Scientist: The target is the anti-sigma factor antagonist from an Anaerolineaceae bacterium, possibly a single domain of it: MEIRTEIMKRTVLVTVSGEVNSATAPELDQLLREQIAAGHKNLVVNLQDVSFMSSAGLQALIGAQMKVRRMVPPGNVVLSEVPPRLKETFELVGFHHVFTLYDSNLEAVGSF

The starting nanobody, numbered sequentially along its chain, is: EVQLQASGGGFVQPGGSLRLSCAASGATSSNYIMGWFRQAPGKEREFVSAILAGGIAFHYYADSVKGRFTISRDNSKNTVYLQMNSLRAEDTATYYCAWGPLNPRALEFEYWGQGTQVTVSS

Predicted starting complex, target first:
Amino acid sequence: MEIRTEIMKRTVLVTVSGEVNSATAPELDQLLREQIAAGHKNLVVNLQDVSFMSSAGLQALIGAQMKVRRMVPPGNVVLSEVPPRLKETFELVGFHHVFTLYDSNLEAVGSF
Amino acid sequence: EVQLQASGGGFVQPGGSLRLSCAASGATSSNYIMGWFRQAPGKEREFVSAILAGGIAFHYYADSVKGRFTISRDNSKNTVYLQMNSLRAEDTATYYCAWGPLNPRALEFEYWGQGTQVTVSS
């Protein structure tokens, strides 16, 4: 699993690649916590190159959303370029009701 | 309007167990988040556990309670339960249940119960 971050004005783009499993999800969770602790509350998580997302990975995403929603003023976590198979998993657990999904990074960053 | 009634709090020794329940009335959405927060005196309210119900149920826990607390629900009664095992003094707090509709723009708890006190002391 690899993670890249890019800061775009008031938004952080977090690009995740590979498998997010129980061994690698803590790295994603730590990175998201660090961005929020630095004051970033407008996060785009790009999942285009994610091949697998475990429940630990899903928990990292929800944890970040709950943290930014408690900030003043509230922030938001949105997802971009979610692969079809992963989108099916998200629908099974109800994530499409929790996160806004965008087809592109441009649209996701523009939502802020 | 959703009304939440939390119960099951009490006094318990360290290592003990309690089971909290929260009944929701007036809720009409099958797509919701429902869960538990707690607040100790002089501290900020903190997240404990939640269920997201918008497909297959997804259970989420704060790191401080993983492995000790279990959240569950009775779909037929709009009731969630928090089974608290291996209780510690730091779990002492007022426990609040909360409910919100699932919203793809934001994750929000719109309705809150009055709370139930949990006291863990030797």

Colleague: Every structure and every verdict on binding here comes from prediction rather than measurement.

Scientist: Does the variant with F58Q in CDR2 and L102N in CDR3 hold on to the target more tightly?

Colleague: Seemingly not; its predicted grip loosens, and no reliable pose emerges. Binder F58 normally lies against target S55, L58, Q59, I62 and F95, and binder L102 against target H97. Polar amides probably cover these surfaces poorly, though the two effects can't be separated.

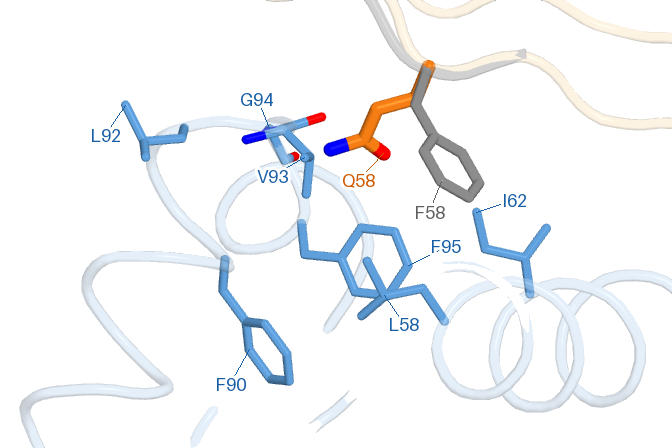
F58Q overlaid on the earlier pose near target L58, I62 and F95, with the old side chain gray, the new one orange and target residues blue. The close-ups each come from a single predicted structure, whose polar contacts are dashed; the text counts only contacts that most of the models share.

Scientist: Is G55A in CDR2 tolerated without loss of affinity?

Colleague: Yes, with predicted affinity about unchanged. Glycine only grazes target L92, while alanine rests against it and forms a backbone hydrogen bond. Binder I56 also reaches target V93, but binder L52 loses target V98, so the changes may cancel. The parent sequence keeps glycine.

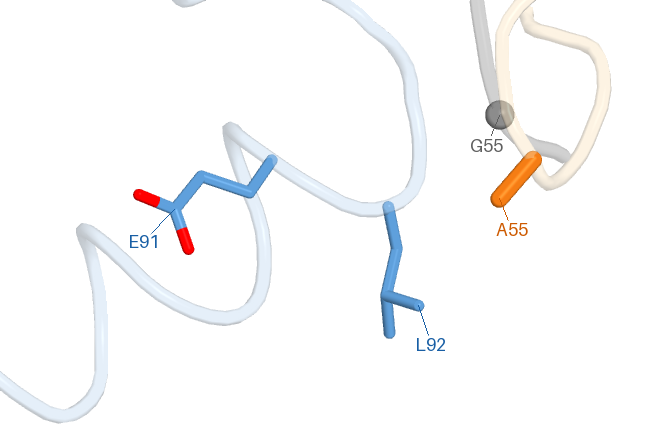
G55A beside target E91 and L92.

Scientist: I'm deciding whether to order I56Q in CDR2 with A106P, L107P and E108R in CDR3. Is that better or worse?

Colleague: Worse; predicted binding drops, with no dependable placement. In the parent sequence, binder I56 meets target L92 through side chain and backbone, and binder L107 touches target M66; the other two positions make little contact. Losing two hydrophobic side chains could be responsible, as could adjacent prolines constraining the loop.

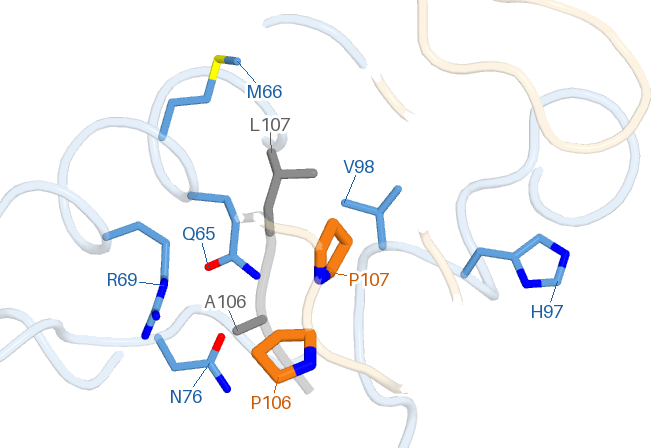
L107P and A106P overlaid on the earlier pose near target M66, R69 and V98.

Scientist: Do G54T in CDR2 and L102F bring about stronger binding?

Colleague: No, modelled binding weakens and the pose becomes uncertain. Binder G54 skims target E91, G94, H96 and H97, and binder L102 leans on that same H97. Both replacements add bulk there, so crowding is plausible.

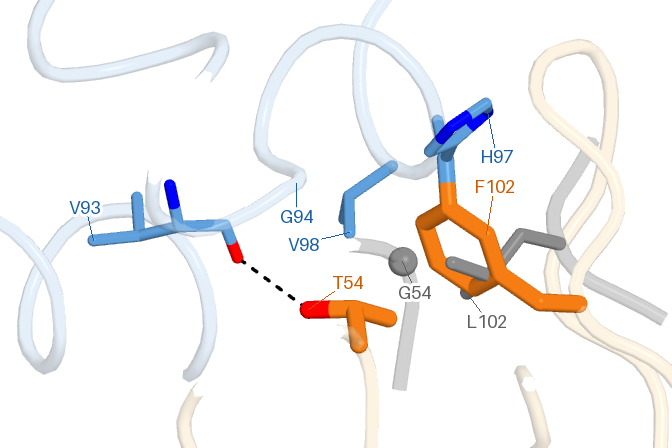
L102F and G54T near target G94, H97 and V98.

Scientist: Suppose L52W were present in CDR2. Would this become a poorer binder?

Colleague: Yes, a poorer one by prediction, without a convincing pose. The leucine sits against target I62 and V98. Tryptophan is also hydrophobic, but its rigid double ring is probably too large for that space.

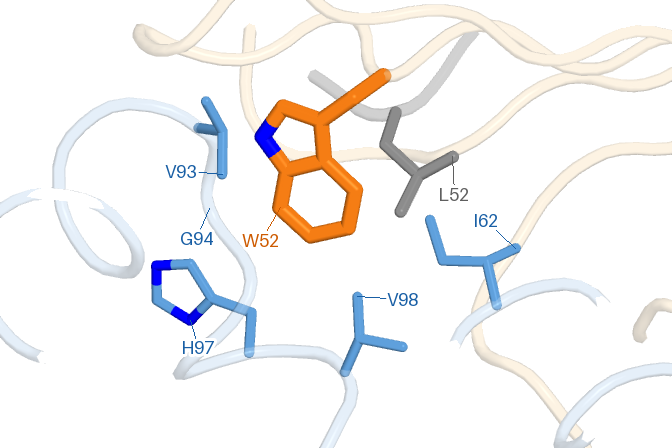
L52W overlaid on the earlier pose near target I62 and V98.

Scientist: Does the variant with L52I and G54I, both in CDR2, outperform the parent sequence?

Colleague: Yes, it is predicted to, and it becomes the parent sequence. Binder I52 keeps target I62 and trades V98 for M66. Binder I54 covers target G94, F95 and V98, which suggests it fills nonpolar space that glycine leaves empty. Elsewhere, binder I56 lets go of target L92, while binder F47 and P104 gain contacts with target R70 and R69 respectively. Neither substitution can take the credit alone.

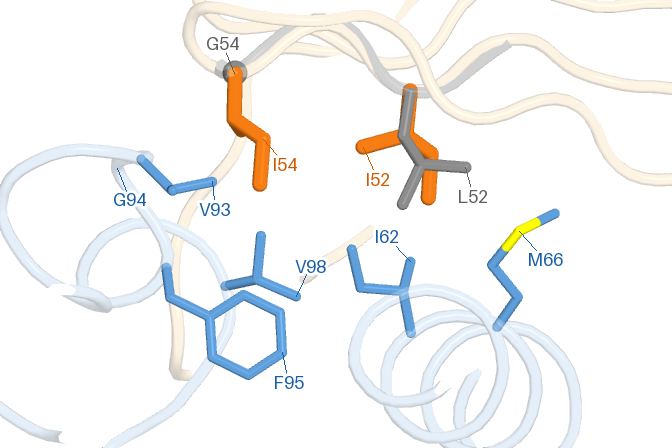
G54I and L52I near target I62, M66, F95 and V98, with the old binder overlaid on the new pose.

Scientist: Does the P104I variant, changed in CDR3, grip more tightly?

Colleague: Seemingly not; its computed grip loosens. The proline touches target H97 and F99, and its backbone hydrogen-bonds to target R69. Isoleucine makes no lasting contact, and binder N31 loses target H97 too. Proline's ring may hold the loop in a useful shape.

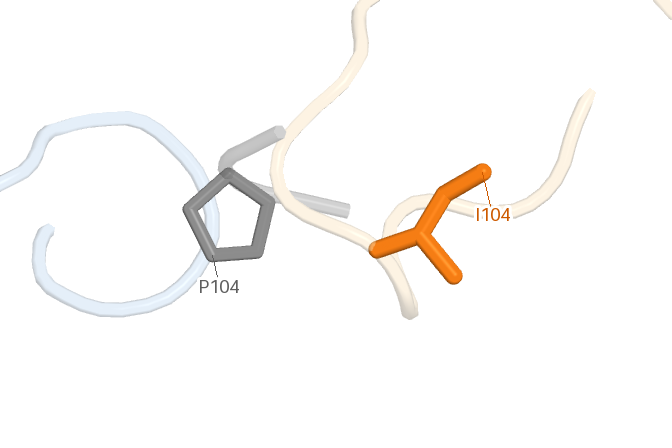
P104I with the old binder overlaid on the new pose and no target residue near enough to draw.

Scientist: Are I52L, L102H, P104L and L107Q tolerated together?

Colleague: No, much of the predicted affinity is lost, along with any trustworthy pose. These positions normally cover target I62, M66, R69, H97 and F99. The variant makes two CDR3 leucines polar and again removes the proline, so several causes are possible.

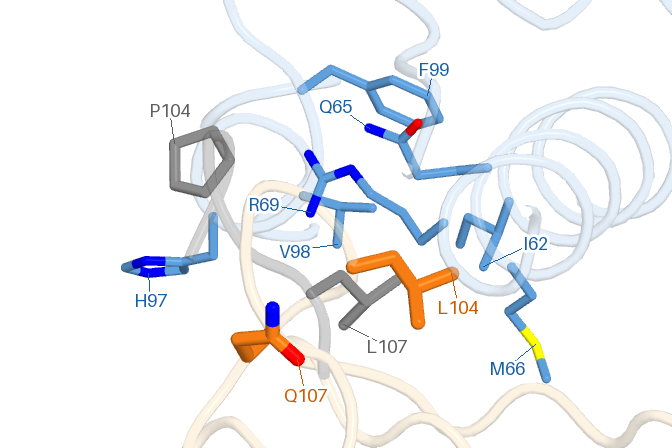
P104L and L107Q overlaid on the earlier pose near target M66, R69, H97 and F99.

Scientist: If I order L102N with E108Q, should I expect better or worse binding?

Colleague: Worse, according to the prediction. Binder N102 gives up leucine's contact with target H97 and merely brushes target V98, while position 108 stays disengaged. Binder N31 gains a hydrogen bond to target H97, but binder I52 loses target I62. The lost nonpolar contacts seem the likelier cause.

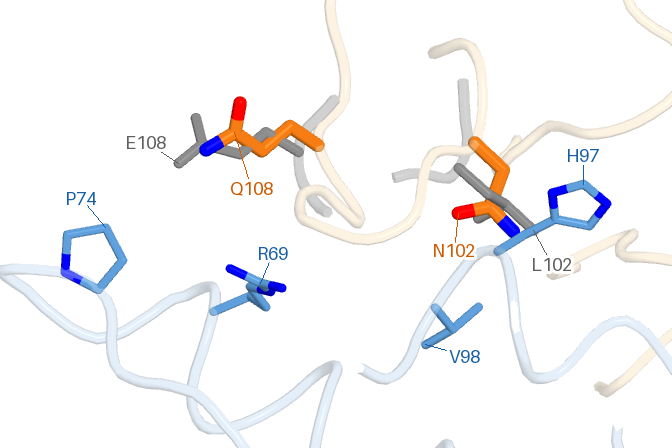
L102N and E108Q near target R69, H97 and V98.

Scientist: Do I33F in CDR1 and R105Q in CDR3 strengthen binding?

Colleague: No, computed binding weakens. Phenylalanine loses isoleucine's faint touch on target M66. Glutamine hydrogen-bonds to target T100, which arginine only grazes, and binder A106 gains a backbone bond to target R69. These contacts don't explain the decline.

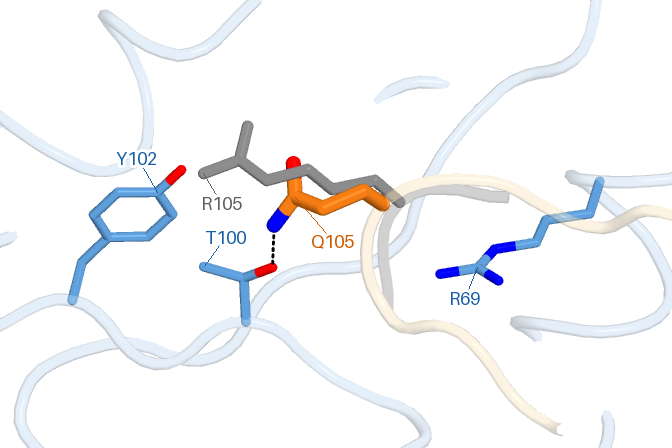
R105Q near target R69, T100 and Y102.

Scientist: Suppose I52K were present. Would binding be poorer?

Colleague: Yes, far poorer in the prediction, and no credible pose remains. The isoleucine lies against target I62 and M66. Lysine would bring a charge between these oily side chains, presumably giving up water without finding a partner.

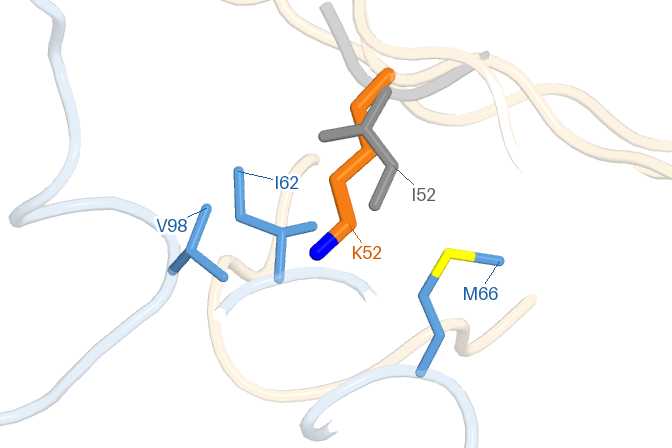
I52K overlaid on the earlier pose near target I62, M66 and V98.

Scientist: Does G55A outperform the current parent sequence?

Colleague: Yes, by a wide predicted margin, and it is carried forward. Glycine hardly reaches target V93, whereas alanine nestles against it and makes a backbone hydrogen bond. Binder D63 also gains a salt bridge to target K67, though binder Y60 releases target Q59. The same substitution is neutral in the starting design, where it meets target L92, so the isoleucines at 52 and 54 probably position the loop to benefit.

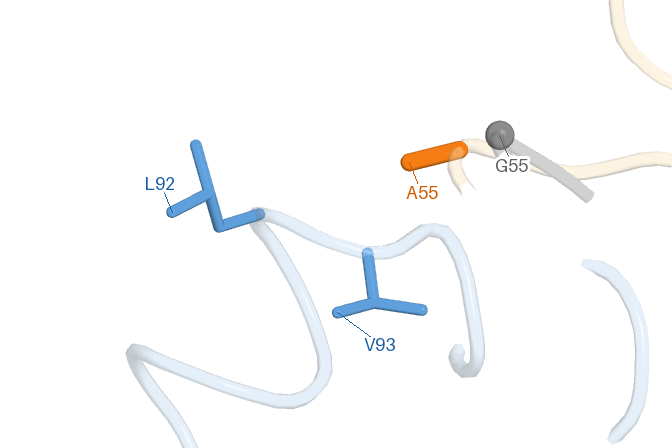
G55A beside target L92 and V93.

Scientist: Does the variant with A55V, N103I, A106V and L107H hold on more tightly?

Colleague: Seemingly not; its modelled grip loosens greatly. Binder V55 still touches target V93 but loses the backbone bond, and I103 loses its backbone bond to target H97. Binder V106 no longer bonds to target R69, and H107 abandons leucine's contacts with target M66 and R69. Both loops suffer, so the blame can't be assigned.

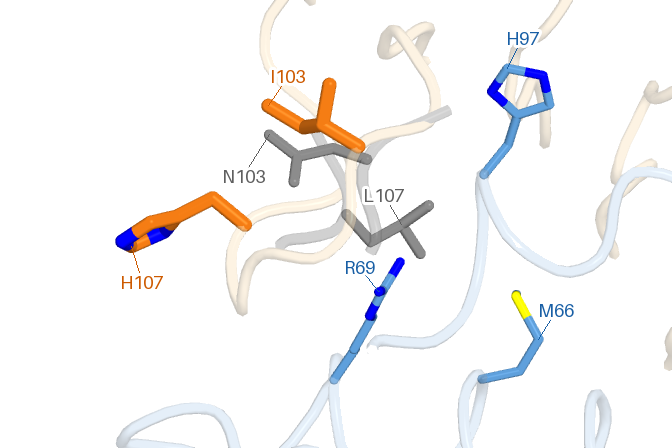
N103I and L107H near target M66, R69 and H97.

Scientist: Is E108R tolerated on its own?

Colleague: Yes, with predicted affinity about the same. Neither side chain engages the target consistently in this pose, which may be why reversing the charge matters little. Binder N31 gains a hydrogen bond to target H97, without evident benefit. The parent sequence keeps glutamate.

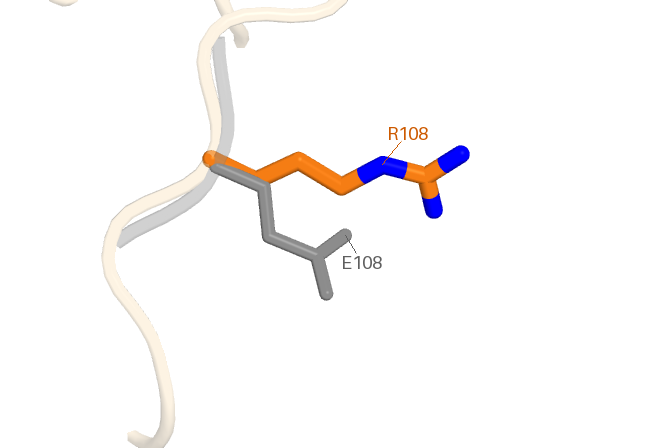
E108R, with no target residue near enough to draw.

Scientist: Would L102I with R105L be a better or worse variant to order?

Colleague: Worse; expected binding drops. Binder I102 keeps target H97 and adds V98, and L105 gains a backbone bond to target R69. However, binder N103 loses its own bond to R69, binder F58 loses target Q59, and the salt bridge to target K67 disappears. Local gains may come at the expense of the wider fit.

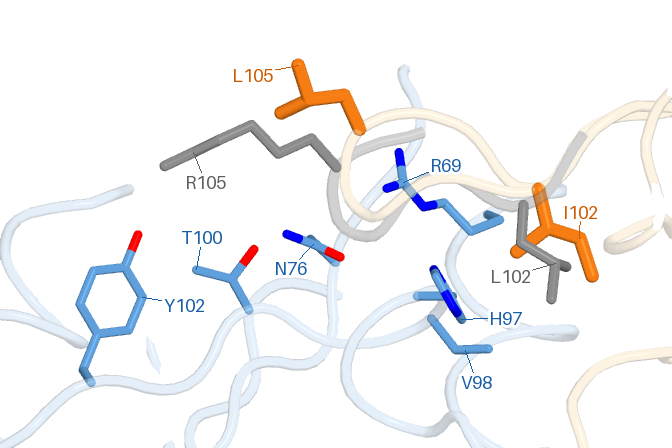
L102I and R105L near target R69, H97, V98 and T100.

Scientist: Do N31L and I33W in CDR1, H59L in CDR2 and N103S in CDR3 bring about stronger binding?

Colleague: No, predicted binding weakens, although all four positions keep their contacts: 31 with target H97, 33 with M66, 59 with Q59, and 103 with R69 and H97. Elsewhere, binder F47 loses target M66 and R70, and binder I54 loses target G94, while binder F37 and Y60 gain contacts. The binder may sit less favorably, but the cause is unclear.

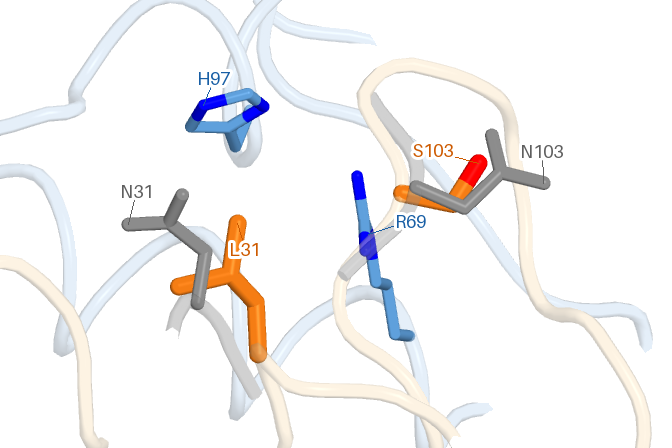
N103S and N31L near target R69 and H97.

Scientist: Suppose A55I, I56Q, H59L and A106Y were present. Would the binder be poorer?

Colleague: Yes, poorer as modelled. Positions 55, 59 and 106 keep their backbone bonds to target V93, Q59 and R69. Binder Q56 trades isoleucine's nonpolar contact with target V93 for a hydrogen bond to target S55. That may be a bad exchange, though this variant doesn't isolate it.

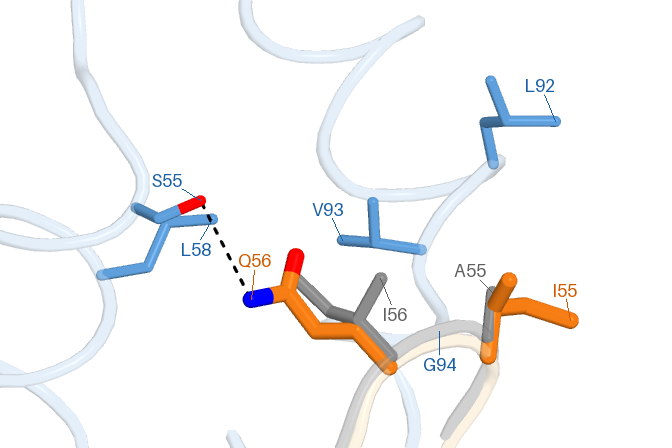
A55I and I56Q near target S55, L92 and V93.

Scientist: Does L102F alone outperform the parent sequence?

Colleague: No, it is predicted to underperform badly, with no well-defined pose. Leucine rests against target H97, and a broad, flat ring apparently can't take its place. Since asparagine and isoleucine also appear only in weaker variants, shape may matter as much as hydrophobicity here.

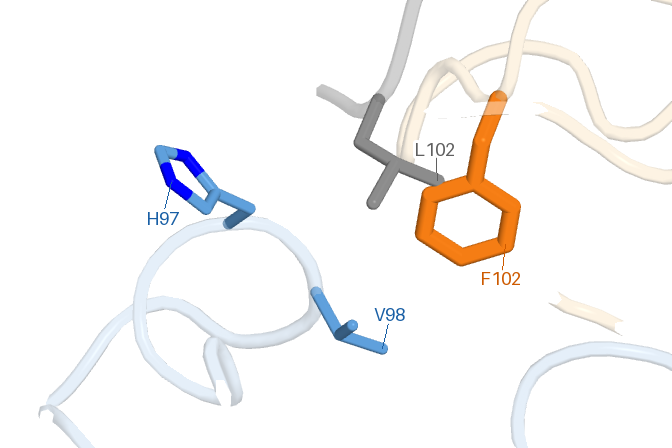
L102F near target H97 and V98.

Scientist: Does the variant with A57P in CDR2 and N103D, R105A and A106P in CDR3 hold on more tightly?

Colleague: Seemingly yes; predicted binding improves, and all four are kept. Binder P106 retains the backbone bond to target R69 and adds contact with target V98. Position 57 stays disengaged, A105 only brushes target R69, and D103 loses asparagine's bonds to target R69 and H97. Binder I54 gains target H97, while I52 loses target I62 and M66. The prolines may stiffen the loops, and a less positive CDR3 may suit the target's nearby arginines, but no substitution is isolated.

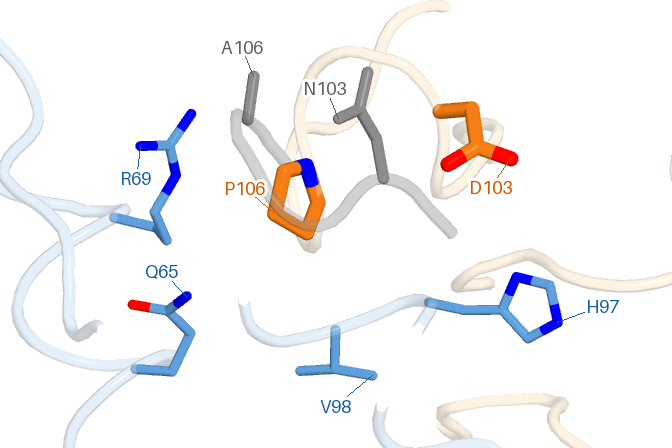
A106P and N103D near target Q65, R69, H97 and V98.

Scientist: Which design is best overall?

Colleague: That one, with a confidently modelled interface and far better predicted binding than the start. It carries L52I, G54I, G55A, A57P, N103D, R105A and A106P: EVQLQASGGGFVQPGGSLRLSCAASGATSSNYIMGWFRQAPGKEREFVSAIIAIAIPFHYYADSVKGRFTISRDNSKNTVYLQMNSLRAEDTATYYCAWGPLDPAPLEFEYWGQGTQVTVSS

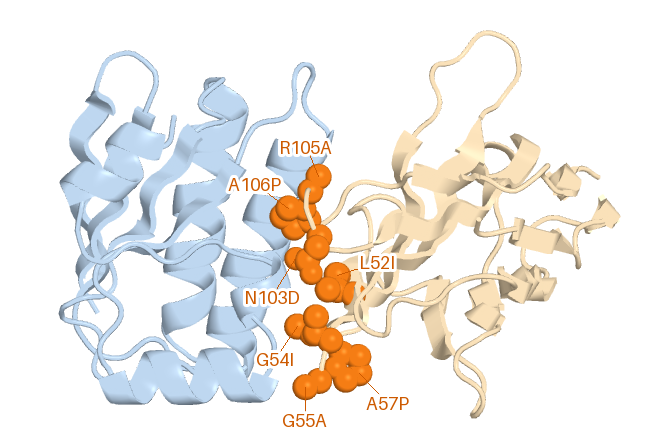
The final complex, with the target pale blue, the binder pale orange and side chains that differ from the start as orange spheres.

Scientist: So what does this target want from a binder?

Colleague: The predictions favor nonpolar side chains of the right size, supported by backbone hydrogen bonds. In CDR2, that means isoleucine at 54 against target V93, G94, H97 and V98, alanine at 55 and isoleucine at 56 against the side chain and backbone of V93, and phenylalanine at 58 over target L58, Q59, I62 and F95. Binder I33, F47, Y60 and L107 surround target M66.

In CDR3, they favor leucine at 102 against target H97, and proline at 104 and, with its companion substitutions, at 106. Binder D63 pairs with target R33, and E108 with target R69 and R70, although that charge is dispensable in an earlier pose.

They disfavor tryptophan or lysine at 52, phenylalanine at 102 and isoleucine at 104. Polar replacements at 56, 58, 102 and 107 also look risky, though they appear only in combinations. An added hydrogen bond is no guarantee of better predicted binding, and a substitution's value can depend on its neighbors.